Nanobody designs against an HK97 gp10 family phage protein from Neisseriales

Target sequence: MSFELDLSRFGDRAADEIDKACRKITLETFRGVILKTPVDTGRARGAWGIGADPADRLDPSGGAAVADVVQALRPGVFRNGGEMVLSNNLPYIGRLEYGYSQQAPGGMVRLTLTEIVSKYR

Starting nanobody, numbered sequentially along the chain: QVQLQESGGGLVQPGGSLRLSCAASGSISSDTTMGWYRQPPGKQREWVATIIIDDSILYADSVKGRFAISRDNAKNTVYLQMNDLKPEDTAVYYCNAVLENGNSWGQGTQVTVSS

A model of the two together, with the target as the first chain:
């Protein structure tokens, strides 16, 4: 038996723990954005999608959009520097974020980011 | 490969409780994200609850405080305790596992909340 210090297995475990943490933070952040999005018919909540392709559905609970996020967050997705983008291509999404809606007067994205930063400070 | 089987659904009155179980065939590691989803009549499937790592748990706002997801890794089973059930909770409930190579889904169990 040769003596070798095999750091590859240690590096794999560290990368796995970082991946788990990134998946948790990403899920919490994207869930927060979706669920704070103002709701009337659910058009705006339903238009959140992963990547560049917009979703086209009514989703008043935000449950379908969150389902897409959870299912995209596979083990290992961040292991080698991957990224994940939540997007919404509705023309009025900026007005919901910055237009001082009654349901999310500070904006669904800005309020969510404030909460996440406070939690992981 | 992981195969999932739900059980515990049924008919219950508003305010009642049910406990759903999801038994997995095969190994579920602590890295396996598990969750519950539901499909109400005439609507698309929606997220209910997720357990990521032992104590990393998230709920949909509509069920927070009423539902509790838990996992028993020794039994390869995920549970959903549903309390204070409302007619709006009527749906087929699906268990899900997020695997490196894709998602695995159960066949679903019907929950009906009515007078």
């Amino acid at each position: 038996m040769s003596f070798e210090l095999d750091l590859s297995r240690f590096g794999d475990r560290a990368a796995d723990e970082i991946d788990k943490a990134c998946r948790k933070i990403t899920l919490e952040t994207f869930r927060g954005v979706i669920l704070k999005t103002p709701v009337d018919t659910g058009r705006a909540r339903g238009a959140w999608g992963i990547g560049a392709d917009p979703a086209d559905r009514l989703d008043p609970s935000g449950g379908a959009a969150v389902a897409d996020v959870v299912q995209a967050l596979r083990p290992g997705v961040f292991r080698n520097g991957g990224e994940m983008v939540l997007s919404n291509n509705l023309p009025y999404i900026g007005r919901l974020e910055y237009g001082y809606s009654q349901q999310a007067p500070g904006g669904m994205v800005r309020l969510t980011l404030t909460e996440i930063v406070s939690k992981y400070r | 490969q992981v195969q999932l089987q739900e059980s515990g659904g049924g008919l219950v009155q508003p305010g009642g409780s049910l406990r759903l179980s999801c038994a997995a065939s095969g190994s579920i590691s602590s890295d396996t994200t598990m969750g519950w989803y539901r499909q109400p009549p005439g609507k698309q499937r929606e997220w209910v609850a997720t357990i990521i790592i032992d104590d990393s748990i998230l709920y949909a706002d509509s069920v927070k405080g009423r539902f509790a997801i838990s996992r028993d890794n020794a039994k390869n089973t995920v549970y959903l305790q549903m309390n204070d059930l409302k007619p709006e909770d009527t749906a087929v409930y699906y268990c899900n596992a997020v695997l490196e190579n894709g998602n695995s889904w159960g066949q679903g169990t019907q929950v009906t909340v009515s007078s």

All structures and binding effects described here were computed, and none was measured.

Design 1. S30Q changed a CDR1 serine that had no lasting contact with the target. Predicted binding was essentially unchanged. Gln30 found no partner either, and the binder's Ile52 lost touch with target Lys24. The longer side chain apparently had little to offer here, and the starting sequence remained the incumbent.

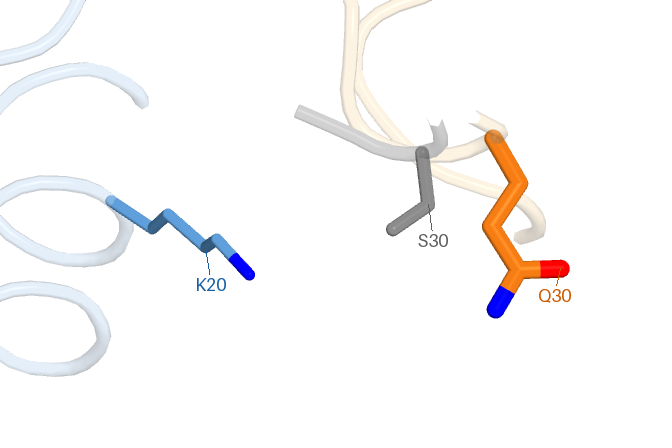
S30Q near target Lys20, with the old side chain in gray, the new one in orange and target residues in blue. Each close-up shows one of several predicted models, with close polar atoms joined by dashes; only those that persist from model to model count as bonds in the text.

Design 2. S56M+V98N replaced CDR2 Ser56, which lay against target Lys24, and CDR3 Val98, which lay against target Arg74. The result was a poorer predicted binder. Met56 reached target Lys24 and Glu28, while Asn98 kept Arg74 and hydrogen-bonded to the target backbone at Val70 and Gln71. However, the binder's Asn103 lost its backbone bond to Gln71, and its Lys64 came near the similarly charged target Arg31. Those costs may have outweighed the gains, though neither swap could be singled out.

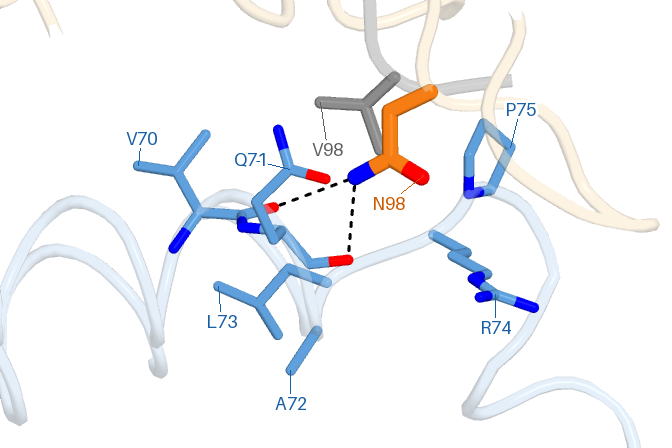
V98N beside target residues Val70 through Pro75.

Design 3. V98M+E100W altered Val98, the partner of target Arg74, along with Glu100, which only grazed target Arg74 and Pro75. This was a far poorer predicted binder. It could not be placed reliably on the target, so there were no new contacts to interpret. Larger CDR3 side chains may have fitted badly, or losing an acid near an arginine may have mattered.

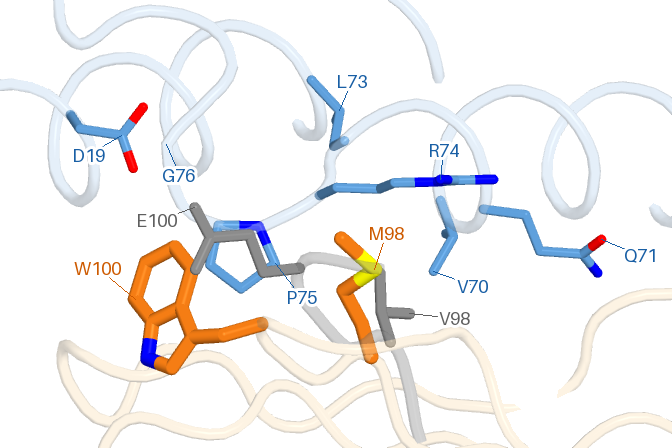
V98M+E100W overlaid on the incumbent's pose, near target Val70, Gln71, Arg74 and Pro75.

Design 4. N101R exchanged a CDR3 asparagine that brushed target Arg74. The design was neither a better nor a poorer predicted binder. Arg101 made the same glancing contact. A positive charge was probably tolerated because this position stayed at the edge of the interface, where a side chain could turn toward solvent.

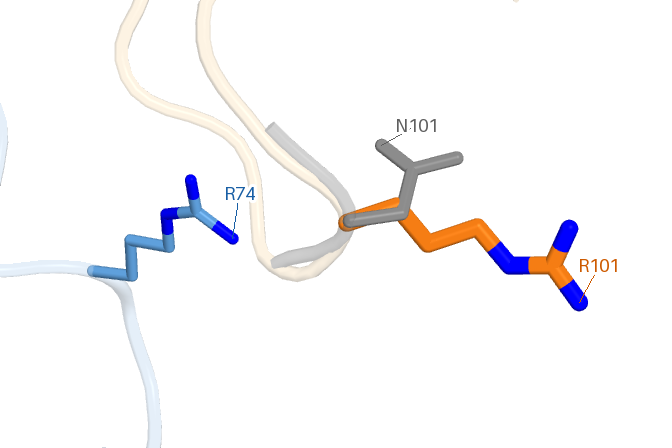
N101R next to target Arg74.

Design 5. In T50I+L99N, the outgoing CDR2 Thr50 had skimmed target Leu27 and Val70, and CDR3 Leu99 had skimmed target Arg74 and Pro75. Predicted binding stayed level with the incumbent's. Ile50 settled against target Val70, a natural hydrophobic pairing, while Asn99 remained peripheral. The binder's Asp31 gained target Pro75, but its Ser56 lost target Lys24 and its Leu58 lost target Arg31, so the changes may have cancelled.

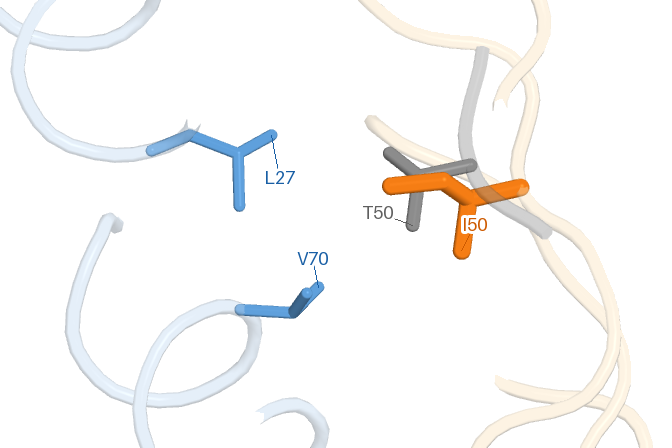
T50I with target Leu27 and Val70.

Design 6. G102S+N103R replaced Gly102, in slight contact with target Arg74, and Asn103, which rested on target Gln71 and hydrogen-bonded to its backbone. The pair made little difference to predicted binding. Ser102 had no persistent partner. Arg103 kept the asparagine's contacts and bonded to the Gln71 side chain, as did the binder's Tyr37 and Asn96. Its charge sat near target Arg74, however, and the binder's Trp105 came away from Gln71, which perhaps offset the added bonds.

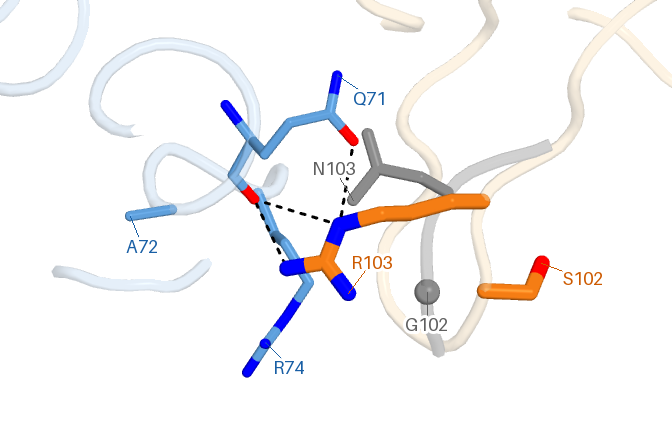
G102S+N103R beside target Gln71, Ala72 and Arg74.

Design 7. S56G removed the small CDR2 side chain that met target Lys24. This was an equivalent predicted binder. Gly56 only brushed the lysine, and the binder's Asn103 lost its bond to the backbone of target Gln71. The serine had evidently contributed little.

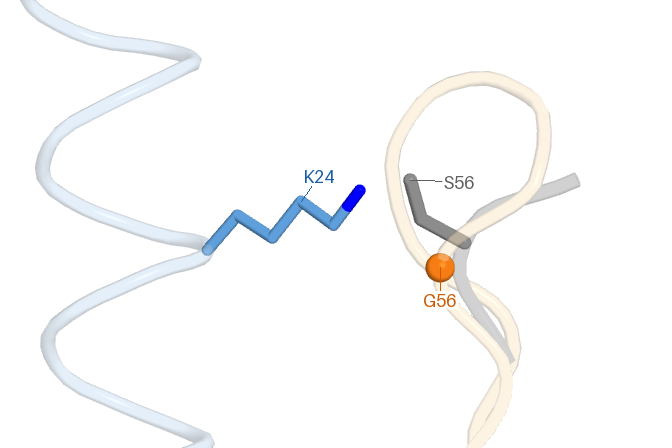
S56G next to target Lys24.

Design 8. V98A+G102T trimmed the valine lying against target Arg74 and added a branched side chain to the glycine that grazed it. A far poorer predicted binder resulted. Its placement on the target was too uncertain to yield contacts. Alanine might have left a gap, or threonine might have restricted the CDR3 backbone, and the pair could not distinguish these explanations.

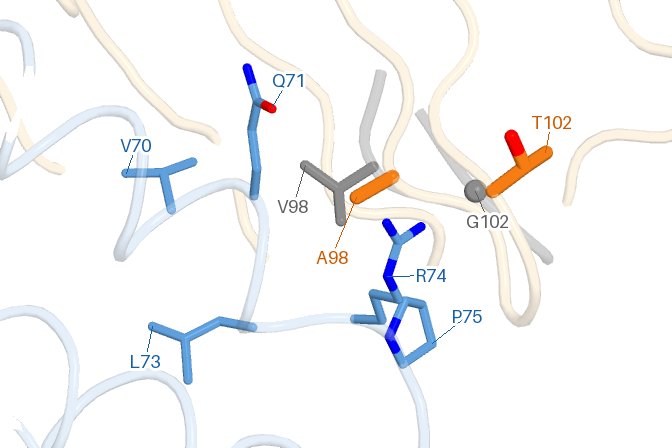
V98A+G102T near target Val70, Gln71, Leu73, Arg74 and Pro75.

Design 9. G102Q changed only the glycine at the fringe of target Arg74. Predicted binding held steady. Gln102 stayed marginal, while the binder's Tyr37, Asn96 and Asn103 gained hydrogen bonds to target Gln71, again without evident benefit. Glycine was therefore dispensable here. That shifted some suspicion for design 8 toward V98A, although branched threonine could still have behaved differently from glutamine.

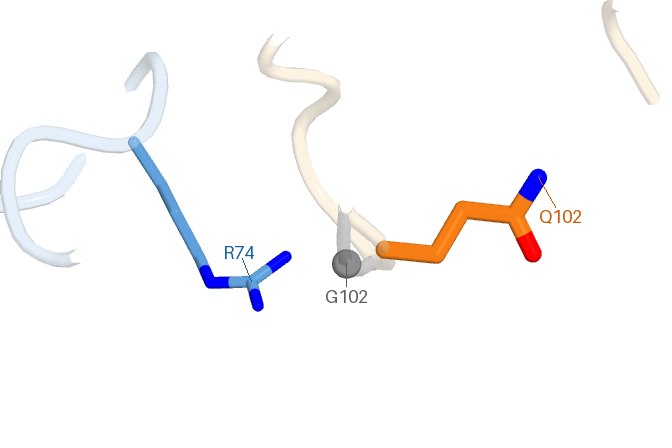
G102Q next to target Arg74.

Design 10. L58M replaced a CDR2 leucine that lay across Leu27, Glu28 and Arg31 on a target helix. It gave a comparable predicted binder. Met58 covered the same residues, suggesting that another uncharged, hydrophobic side chain of similar size could serve equally well against the leucine and the carbon stems of its charged neighbours.

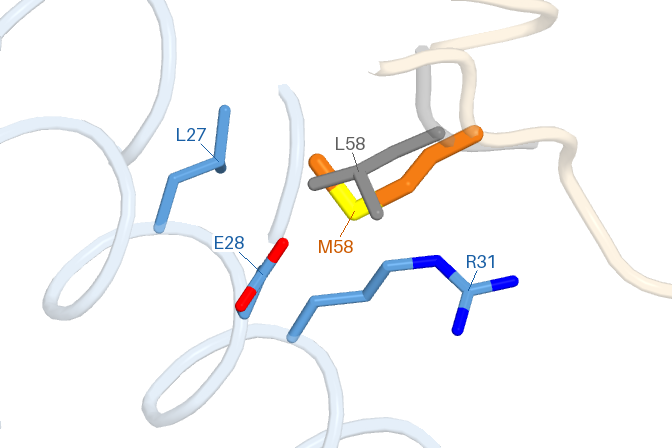
L58M with target Leu27, Glu28 and Arg31.

Design 11. L58R changed the same binder leucine, in contact with target Leu27, Glu28 and Arg31. This time the design was a far poorer predicted binder, and no dependable binding arrangement emerged. Since methionine had been accepted, the likely problem was a long, positively charged side chain facing hydrophobic Leu27 and positive Arg31. Nearby Glu28 apparently could not compensate.

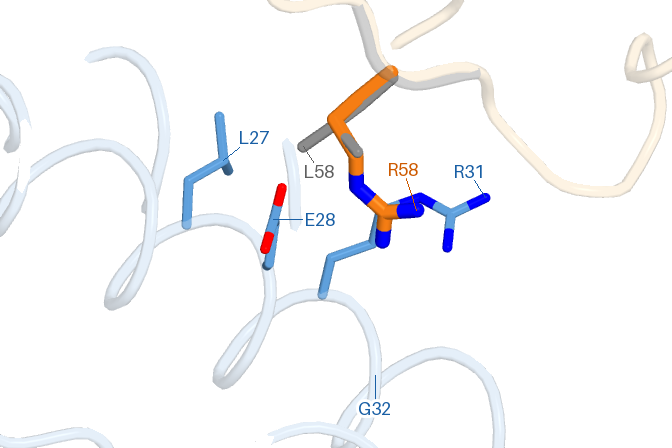
L58R overlaid on the incumbent's pose, near target Leu27, Glu28, Arg31 and Gly32.

Design 12. S56R put arginine in place of the serine touching target Lys24. It proved a far poorer predicted binder. The model could not settle on a complex. Glycine had shown that the serine itself was expendable, so the fault probably lay in what arginine introduced, most plausibly a positive charge beside Lys24.

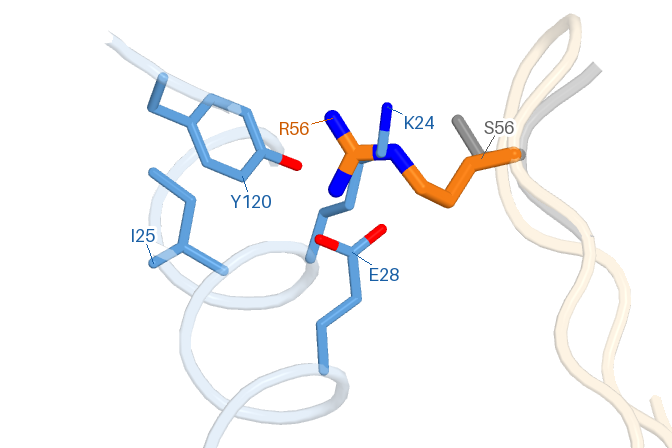
S56R overlaid on the incumbent's pose, near target Lys24, Ile25, Glu28 and Tyr120.

Design 13. S56Y+L99S replaced that serine on target Lys24 and the leucine that skimmed target Arg74 and Pro75. This was a better predicted binder and became the incumbent. Tyr56 lay against target Leu27 and Glu28 and hydrogen-bonded to Glu28, whereas Ser99 remained peripheral. Elsewhere, the binder's Tyr37 bonded to target Gln71, while its Trp47 and Tyr59 lost contacts with target Arg31. An uncharged ring with a hydroxyl suited this partly hydrophobic, partly charged helix face, making tyrosine the likelier contributor, though it was not tested alone.

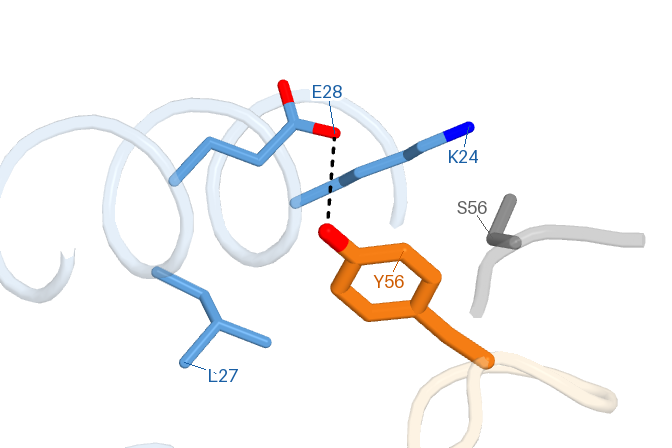
S56Y with target Lys24, Leu27 and Glu28.

Design 14. E100I replaced a CDR3 glutamate that, in the new incumbent, formed a salt bridge with target Arg79. The swap produced a poorer predicted binder. Ile100 made a hydrogen bond to target Arg74 through its backbone, but could not replace the charge pair. The nanobody also repositioned, gaining framework contacts while its Thr50 left target Val70 and its Ile53 left target Arg23 and Lys24. An acid seemed to suit this arginine-bearing stretch better than a hydrophobic residue.

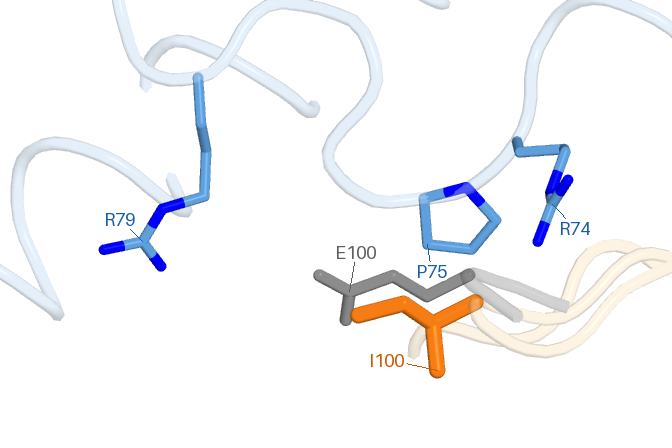
E100I near target Arg74, Pro75 and Arg79.

Design 15. I52F enlarged a CDR2 isoleucine that rested against target Leu27. The design was a far poorer predicted binder, with no trustworthy placement on the target. Both side chains were hydrophobic, so shape was the likely difficulty: a rigid ring may not have fitted where isoleucine already met the helix.

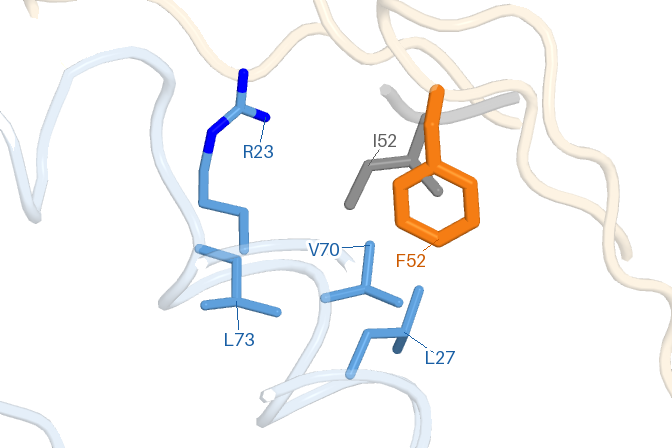
I52F overlaid on the incumbent's pose, near target Arg23, Leu27, Val70 and Leu73.

Design 16. T33F exchanged a CDR1 threonine that made only faint contact with target Val70. The outcome was a better predicted binder, which took over as the incumbent with Tyr56 and Ser99 retained. Phe33 reached target Arg23 and Leu73, and the nanobody adjusted its position. Its Asp31 traded a salt bridge with target Arg23 for a backbone hydrogen bond, and its Gln44 engaged target Ala64 and the backbone of target Leu58. The ring probably filled space that threonine had left open, between a leucine and the carbon stem of an arginine.

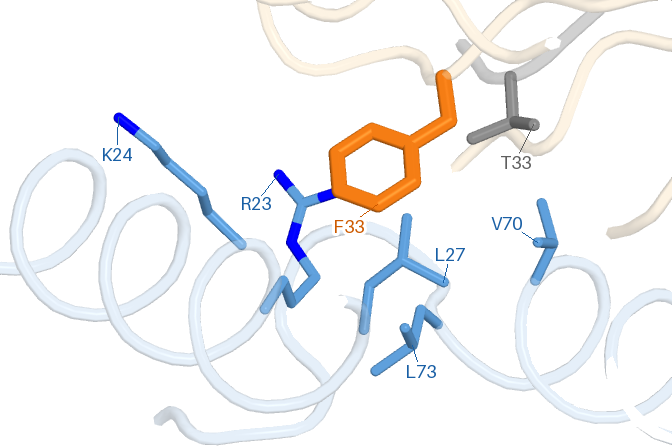
T33F among target Arg23, Lys24, Leu27, Val70 and Leu73.

Design 17. S99D introduced an acid where serine lightly touched target Arg74 and Pro75. Predicted binding hardly moved. Asp99 kept the same faint contacts and formed no salt bridge with the arginine. Mere proximity to an opposite charge was apparently insufficient.

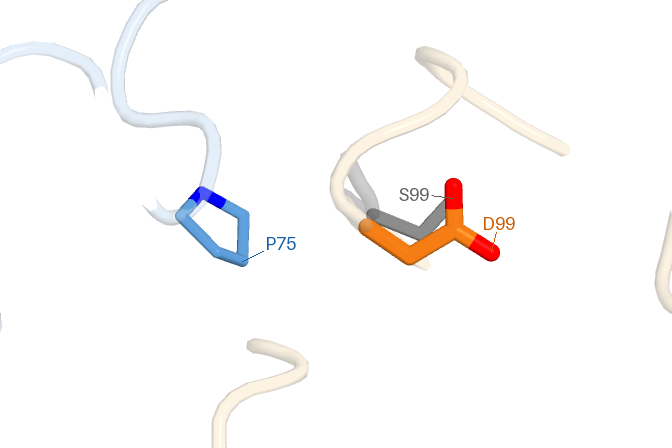
S99D next to target Pro75.

Design 18. S99I made the same serine, at the margin of target Arg74 and Pro75, hydrophobic. This too was an equivalent predicted binder. Ile99 stayed marginal, while the binder's Tyr37 gained contact with target Gln71 and its Glu46 lost a bond to target Ser61. Such indifference to the chemistry at position 99 supported, without proving, the view that tyrosine had driven the gain in design 13.

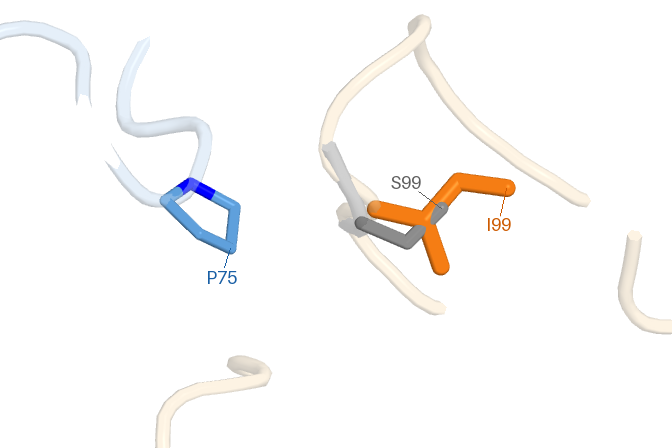
S99I next to target Pro75.

Design 19. L58G+V98W replaced the binder's Leu58, now lying against target Leu27, and Val98, now nestled against target Val70, Gln71 and Arg74. Together they made a far poorer predicted binder. Gly58 had no lasting contact, and Trp98 met Arg74 and Pro75 but not Val70 or Gln71. The binder's Asp61 lost its salt bridge with target Arg31, and its Asn103 lost the Gln71 backbone bond. Stripping one hydrophobic contact and overfilling another could each have done harm.

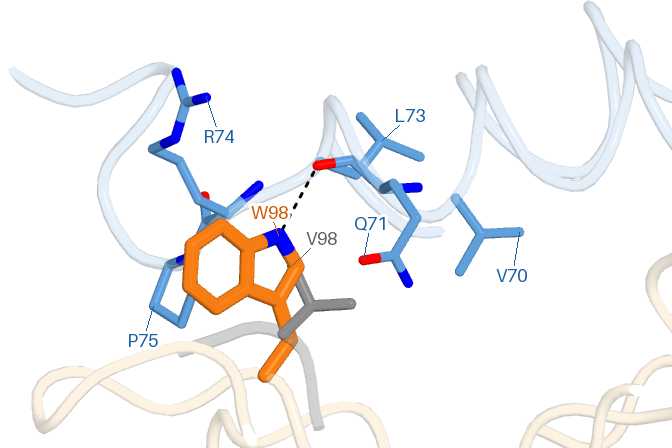
V98W beside target Val70, Gln71, Leu73, Arg74 and Pro75.

The best design overall was design 16, carrying T33F+S56Y+L99S. It was a far better predicted binder than the starting nanobody, although its modelled interface was only moderately certain.

Final sequence: QVQLQESGGGLVQPGGSLRLSCAASGSISSDTFMGWYRQPPGKQREWVATIIIDDYILYADSVKGRFAISRDNAKNTVYLQMNDLKPEDTAVYYCNAVSENGNSWGQGTQVTVSS

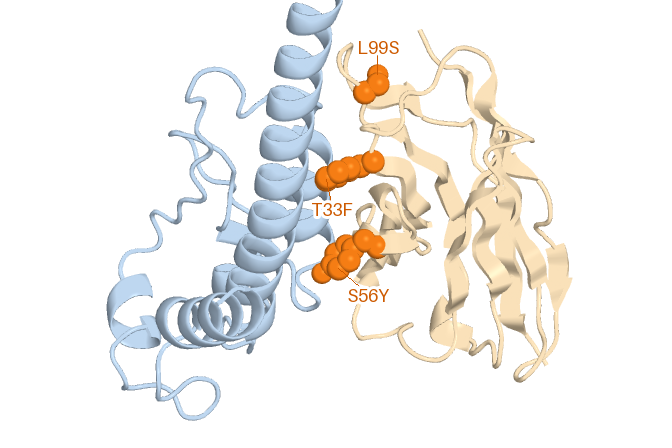
The final complex, with the target in pale blue, the binder in pale orange and side chains that differ from the start as orange spheres.

Against this target, the predictions favored aromatic side chains at binder positions where small residues had contributed little. Phe33, the only improvement isolated by a single swap, covered target Arg23 and Leu73. Tyr56 finished against target Lys24 and Glu28, hydrogen-bonding to Glu28 and Lys119. Established contacts favored moderately sized aliphatic residues: isoleucine at 52 and leucine or methionine at 58 along the helix bearing target Lys24 and Leu27, and valine at 98 against target Val70, Gln71 and Arg74. Every design that replaced Val98 was a poorer predicted binder, though each also carried another swap.

The framework supplied much of the remaining modelled interface, and its residues were never varied. The binder's Tyr37, Gln44, Glu46, Trp47 and Trp105 lined the target from Leu58 to Gln71. Binder acids complemented target bases, with Asp31 paired to Lys20 and Asp61 to Arg31, and glutamate was preferred to isoleucine at binder position 100.

The predictions disfavored arginine at binder positions 56 and 58, beside the basic helix face, and phenylalanine at 52. Swaps at the peripheral positions 30, 99 and 101 offered no evident gain, nor did extra hydrogen bonds to target Gln71. What they favored was filling open space with well-fitting, uncharged rings while preserving the existing aliphatic contacts and the binder's acidic residues.